User: A cysteine sits in a loop at this site on the target, an L,D-transpeptidase from a Clostridia bacterium. How does my 83-residue minibinder meet it?

Target: MSRVVIQLSKAQLRIEKEDGTSLVFPVGVGRPDSPTRTGTFEIIGKETGVKRSAGTRTIYISMYGKICGIFGTAQARAVGRPTTRGCIAMLNKDIEVIYDMVDVGDMVEIIP

Starting binder: SPEEEEEEEELRRLEREYQELLRRIIREWIEQNGEEAGGDGKGEFDFFEIEMTEEQEQRLRRMRAEIKRLRRERRRRERAAQQ

A model of the two together, with the target as the first chain:
């Protein structure tokens, strides 16, 4: 079971395996006028081949009765910065790595 | 064993039903709100939240709990079979 922590102030996602190995990726986080919610949230779905965008993977997260996600993107300017309306953007190559490391029911911690 | 096969078939069926329900909730919300959701013109940068009703959230949560239960039982059987 992998542990996922998103740190909004750094615009980074860290994923930690049980063996102590960790990976860090840049992510797009919510803009100041539409900030990403903090807390610990459950992964509720995973999907490949998203029709309406160039994203290759999506990981859905339940946040206070809403669905948000970590969404793949082909646009490098979308990550490492507060660019989104609240959900998380991740380069396609990066989300493809973490997609296979998480399952429905795993938790994602989002901290300032 | 036939009992193990039945439980695995039920797990796959429930996983398919769960995924289908989740996709439907997302699709229906986008169909009802898609113009407003994409209205600021930022395209792919507009990754936004999708609202669920309390009933939808509870239904998904109950299905996830059952899937987790069946997966735990599968793991128990697999460990026992290695002895």
């Amino acid at each position: 079971m992998s542990r996922v922590v998103i740190q909004l102030s750094k615009a980074q996602l860290r994923i930690e395996k049980e063996d102590g190995t960790s990976l860090v990726f840049p992510v797009g986080v919510g803009r100041p006028d539409s900030p990403t919610r903090t807390g610990t949230f459950e992964i509720i779905g995973k999907e490949t081949g998203v029709k309406r965008s160039a994203g290759t993977r999506t990981i859905y997260i339940s946040m206070y009765g809403k669905i948000c996600g970590i969404f793949g993107t082909a646009q490098a300017r979308a990550v490492g910065r507060p660019t989104t309306r609240g959900c998380i953007a991740m380069l396609n190559k990066d989300i493809e790595v973490i997609y296979d490391m998480v399952d429905v029911g795993d938790m994602v911690e989002i901290i300032p | 064993s036939p009992e193990e096969e039945e439980e695995e078939e039920e797990l796959r069926r429930l996983e398919r039903e769960y995924q289908e329900l989740l996709r439907r909730i997302i699709r229906e919300w986008i169909e009802q709100n898609g113009e407003e959701a994409g209205g600021d013109g930022k395209g792919e940068f507009d990754f936004f939240e999708i609202e669920m009703t309390e009933e939808q959230e509870q239904r998904l949560r109950r299905m996830r709990a059952e899937i987790k239960r069946l997966r735990r039982e599968r793991r128990r059987r697999e460990r026992a079979a290695q002895q």

Reply: A binder loop runs past that cysteine, the target's Cys87, while two binder helices lean on the neighbouring strands. Every structure and outcome here is computed, and none is measured.

User: Taking the start as the working design, does the K42A, E44R mutant outperform it?

Reply: No, they are predicted to perform alike, so neither mutation stays. Binder position 42 makes no lasting contact either way. Arg44 gives up the glutamate's hydrogen bond to target Thr73 and its contact with Gln75, apparently at little cost.

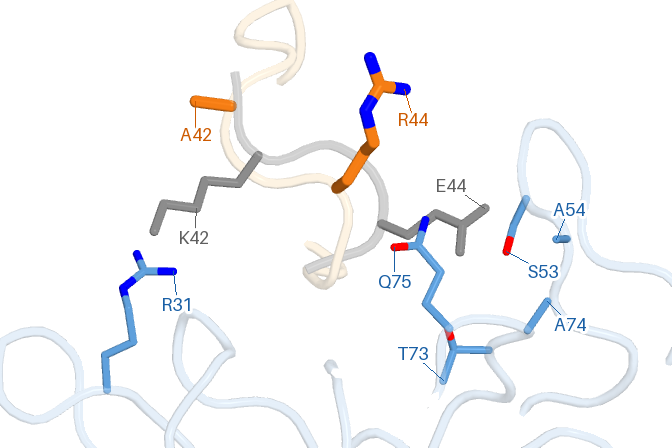
E44R and K42A near target Thr73 and Gln75, with old side chains gray, new ones orange and target residues blue. Dashes in these pictures mark polar contacts in a single prediction; the description keeps to bonds found in a majority of the models.

User: Is the E49R, R64Q mutant predicted to bind more strongly?

Reply: No, more weakly. Two salt bridges disappear: binder Glu49 with target Arg37, and binder Arg64, on the second helix, with target Glu42. Hydrogen bonds replace them, but either loss could be responsible.

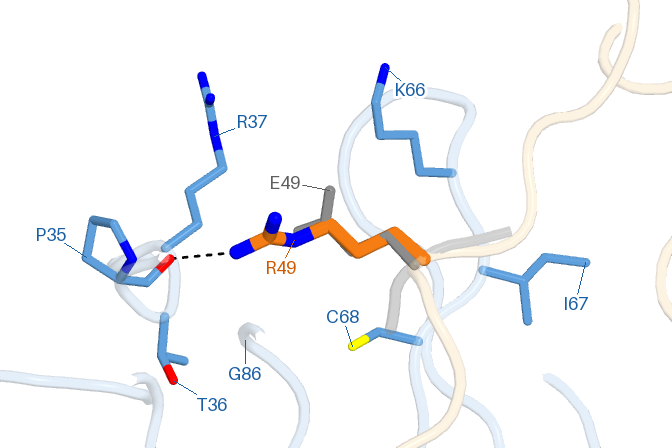
E49R with target Pro35, Arg37, Lys66 and Cys68.

User: Do I26Y and F45Y strengthen the binder's hold?

Reply: No, predicted binding weakens. On the first helix, Tyr26 adds contacts with target Ile67 and Phe71. However, the loop's Phe45 lay against target Gln75, Arg77 and Ala78, whereas Tyr45 only grazes Arg85. That loss may outweigh the gain.

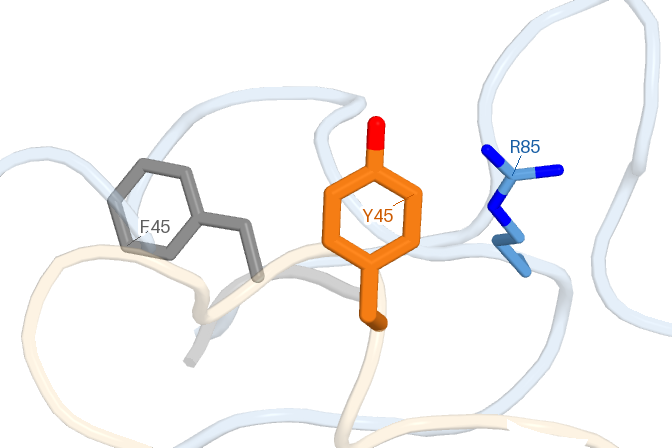
F45Y with target Arg85, the old binder overlaid on the new pose.

User: Does the E49K, I50N mutant outperform the working design?

Reply: No, it is predicted to underperform, and the binder shifts position. Lys49 loses the glutamate's contacts, perhaps repelled by target Arg37 and Lys66. Asn50 keeps the backbone hydrogen bond to target Ile67 but loses the hydrophobic packing against it.

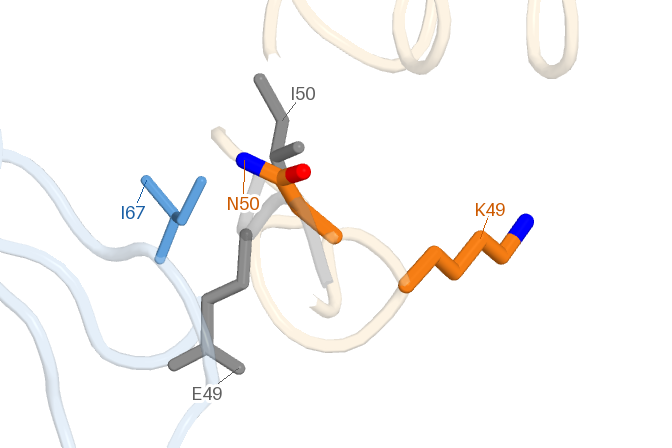
E49K and I50N with target Ile67, the old binder overlaid on the new pose.

User: Is F48M expected to bind more strongly?

Reply: Yes, it appears to, and it becomes the working design. Both side chains rest on target Arg85. Flexible methionine may let the loop settle better, since binder Asp46 gains a backbone hydrogen bond to Arg85 and binder Met52 reaches target Lys66.

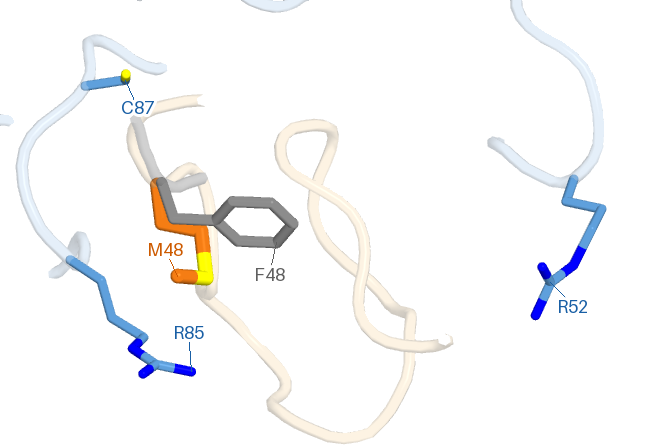
F48M with target Arg52, Arg85 and Cys87.

User: Does I50K strengthen binding?

Reply: No, modelled binding gets weaker. Like asparagine, lysine keeps the backbone bond to target Ile67 but drops the packing. This lone mutation suggests that position 50 needs a hydrophobic side chain.

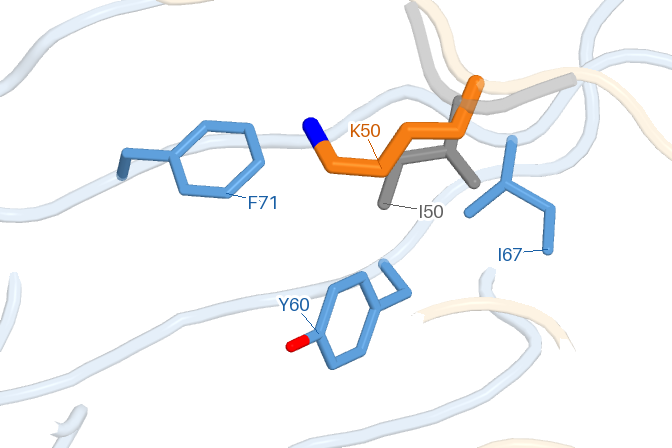
I50K with target Tyr60, Ile67 and Phe71.

User: Does the E49P, R71K mutant outperform the working design?

Reply: Yes, it is predicted to, and both mutations carry forward. Pro49 gives up the bridge to target Arg37, keeps Lys66 and Cys68, and adds Cys87. Its ring may steady the loop, and negative charge is evidently optional here. Binder position 71 has no lasting contact either way, making proline the likelier cause, though it is not isolated.

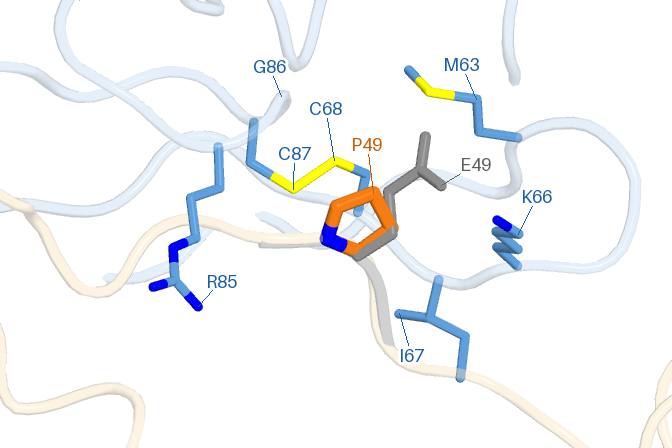
E49P with target Lys66, Cys68 and Cys87.

User: Is the I30Y, D46L mutant predicted to bind more strongly?

Reply: Yes, so it becomes the working design. Binder Asp46 has by now lost its steady contacts, while Leu46 restores the backbone bond to target Arg85 and lies against it, plausibly along its hydrocarbon stem. Tyr30 trades isoleucine's contact with target Arg52 for a light brush with Phe71. Either mutation could contribute.

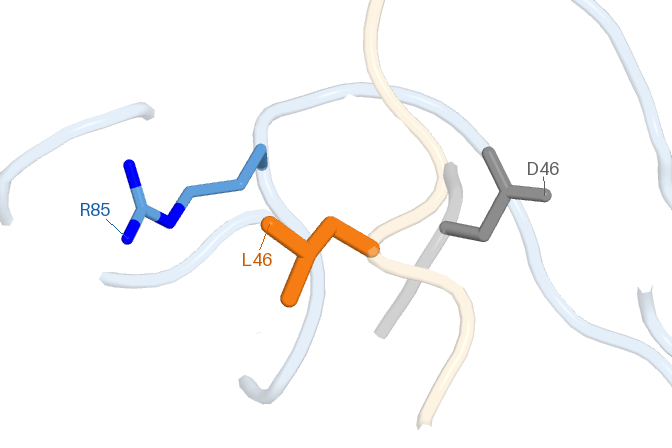
D46L with target Arg85.

User: Do E44K and R64V strengthen the hold?

Reply: No, predicted binding gets far weaker. Binder Glu44 loses the salt bridge it now makes with target Arg77, and Val64 cannot replace arginine's bridge to target Glu42. This pair alone cannot show which matters.

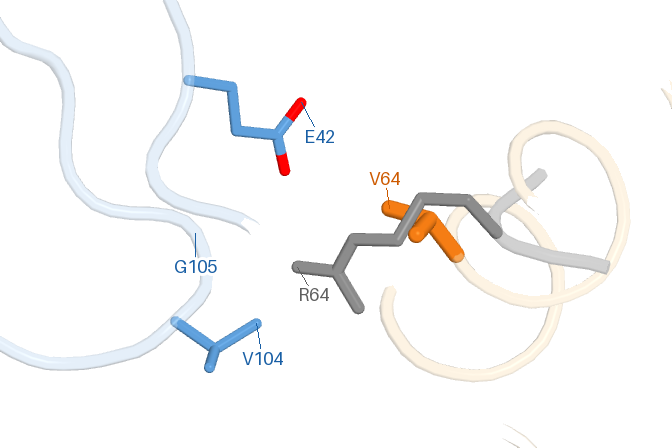
R64V with target Glu42, Val104 and Gly105.

User: Does the I25Y, M52W mutant outperform the working design?

Reply: No, it is predicted to underperform badly. Tyr25 loses isoleucine's faint contact with target Ile67. Trp52 keeps Ile67 but loses methionine's contact with target Lys66, and several first-helix contacts change. The larger rings may disturb the fit.

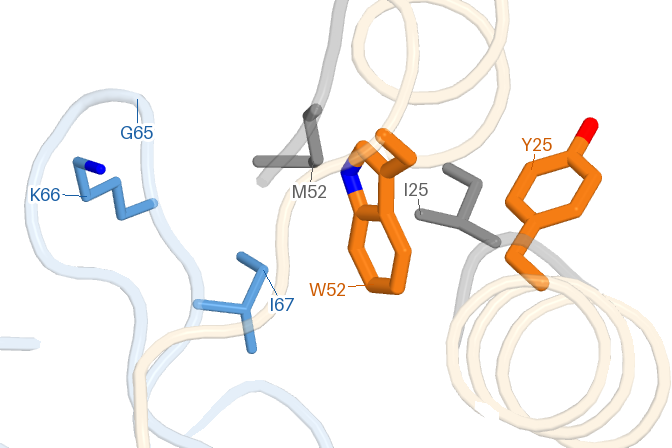
M52W and I25Y with target Gly65, Lys66 and Ile67.

User: Is R64V alone expected to bind more strongly?

Reply: No, far more weakly. Short, uncharged valine hardly reaches target Glu42, and binder Arg23 and Ile26 lose contacts too. The salt bridge probably helps seat both helices.

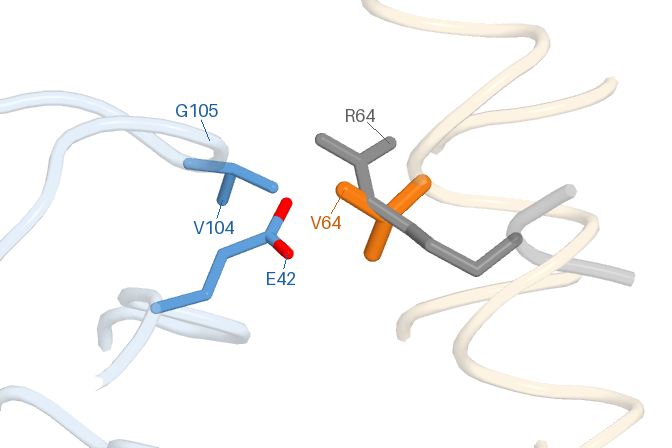
R64V alone with target Glu42, Val104 and Gly105.

User: Does E44K alone strengthen binding?

Reply: No, predicted binding stays roughly where it is. The bridge to target Arg77 goes, while binder Phe45 moves onto target Gln75 and Arg77, perhaps compensating. That points to R64V as the source of the pair's drop.

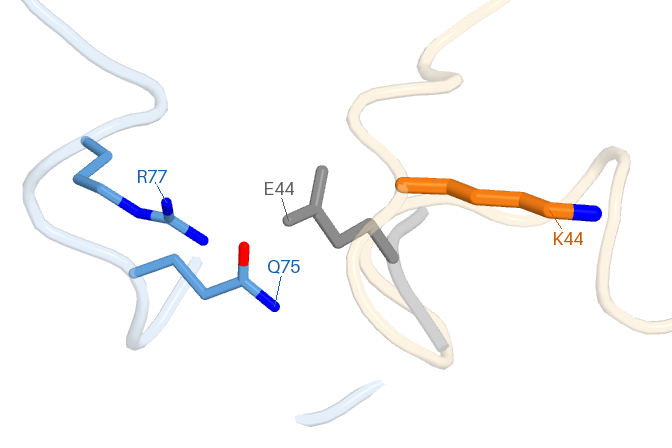
E44K with target Gln75 and Arg77.

User: Does E20R outperform the working design?

Reply: No, they perform alike in the prediction. Neither side chain at this first-helix position holds the target, which probably explains why reversing the charge matters little.

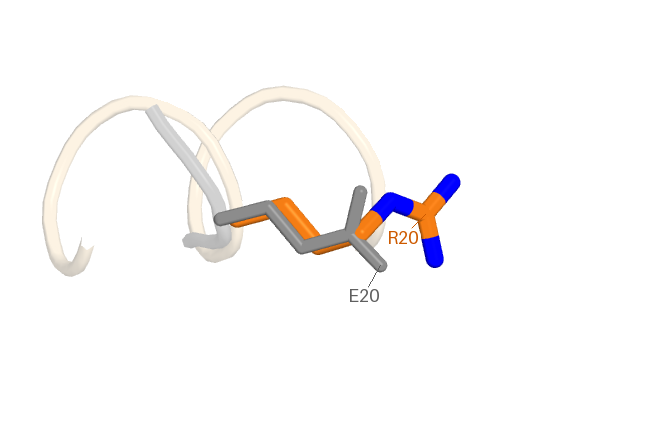
E20R, with no target residue close enough to draw.

User: Is E57Q predicted to bind more strongly?

Reply: No, it appears comparable. On the second helix, glutamate and the similarly sized glutamine both rest on target Gly65, a contact that seems to need no charge.

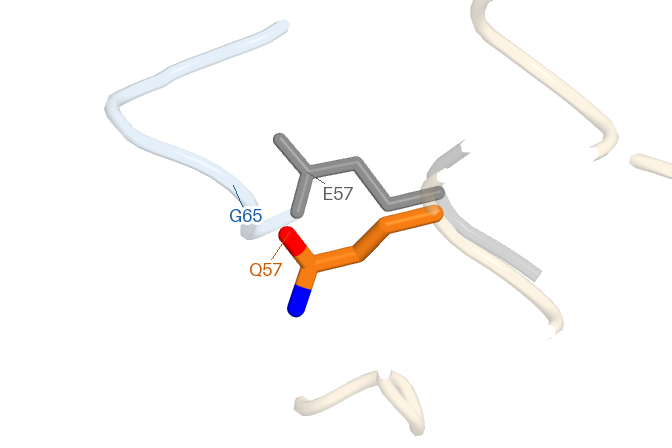
E57Q with target Gly65.

User: Do F47D and R64V strengthen the hold?

Reply: No, modelled binding is far weaker, and the binder shifts. Phe47 nestles among target Phe71, Thr73, Ala78, Thr84 and Ala89. Asp47 loses several of these but gains backbone bonds and a salt bridge to target Arg85. Val64 again lacks the bridge to target Glu42, and since R64V alone causes a large drop, the effect of F47D is unclear.

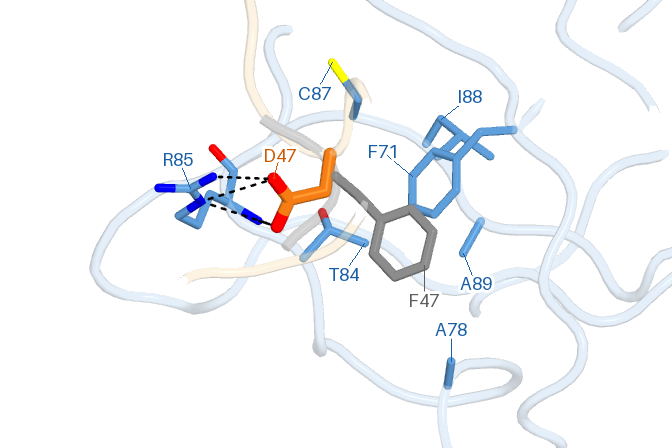
F47D with target Phe71, Ala78, Thr84, Arg85 and Ala89.

User: Does the R23W, E44W mutant outperform the working design?

Reply: No, it is predicted to underperform. Trp23 replaces arginine's salt bridge to target Glu47 and hydrogen bond to the Lys46 backbone with packing on Gly45, Lys46 and Tyr60. Trp44 leaves target Arg77 for Gln75, Ala78 and Thr83. Position 44 tolerates other mutations, so losing Arg23 is the likelier cause, though tryptophan's bulk at 44 could also hurt.

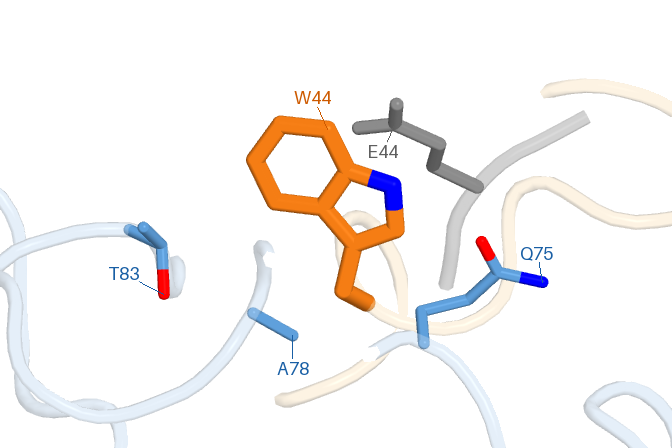
E44W with target Gln75, Ala78 and Thr83, the old binder overlaid on the new pose.

User: Which design is best overall?

Reply: The one carrying I30Y, D46L, F48M, E49P and R71K. It is predicted to bind far better than the start, with a confidently modelled interface.

Final binder: SPEEEEEEEELRRLEREYQELLRRIIREWYEQNGEEAGGDGKGEFLFMPIEMTEEQEQRLRRMRAEIKRLKRERRRRERAAQQ

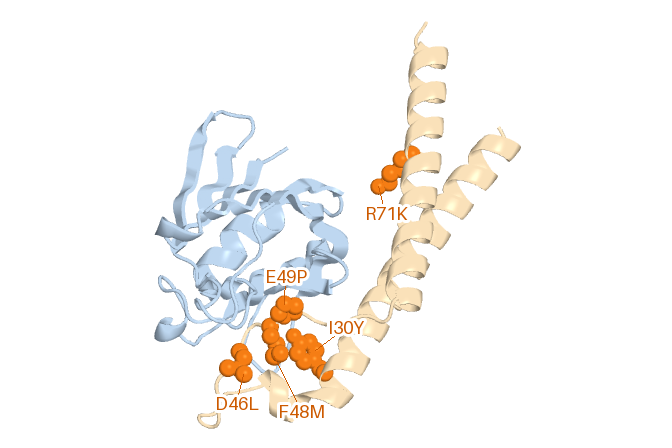
The final complex, with the target pale blue, the binder pale orange and side chains that differ from the start as orange spheres.

User: What does this target want from a binder?

Reply: The predictions favor a largely hydrophobic loop whose backbone hydrogen-bonds to target Arg85, Cys87 and Ile67. Single mutations support Met48 against target Arg85, Ile50 against target Ile67 and, most strongly, a long, positive Arg64 opposite target Glu42.

Paired mutations give less certain support to binder Leu46 against target Arg85, Pro49 beside the target's cysteines, Arg23 opposite target Glu47, and Phe45 and Met52 in the loop. The case for Phe47 rests on its contacts alone. Binder positions 20, 44 and 57 tolerate changes of charge.

The predictions argue against valine at 64 and polar side chains at 50 and, more tentatively, against positive charge at 49 and bulky rings at 23, 25 or 52.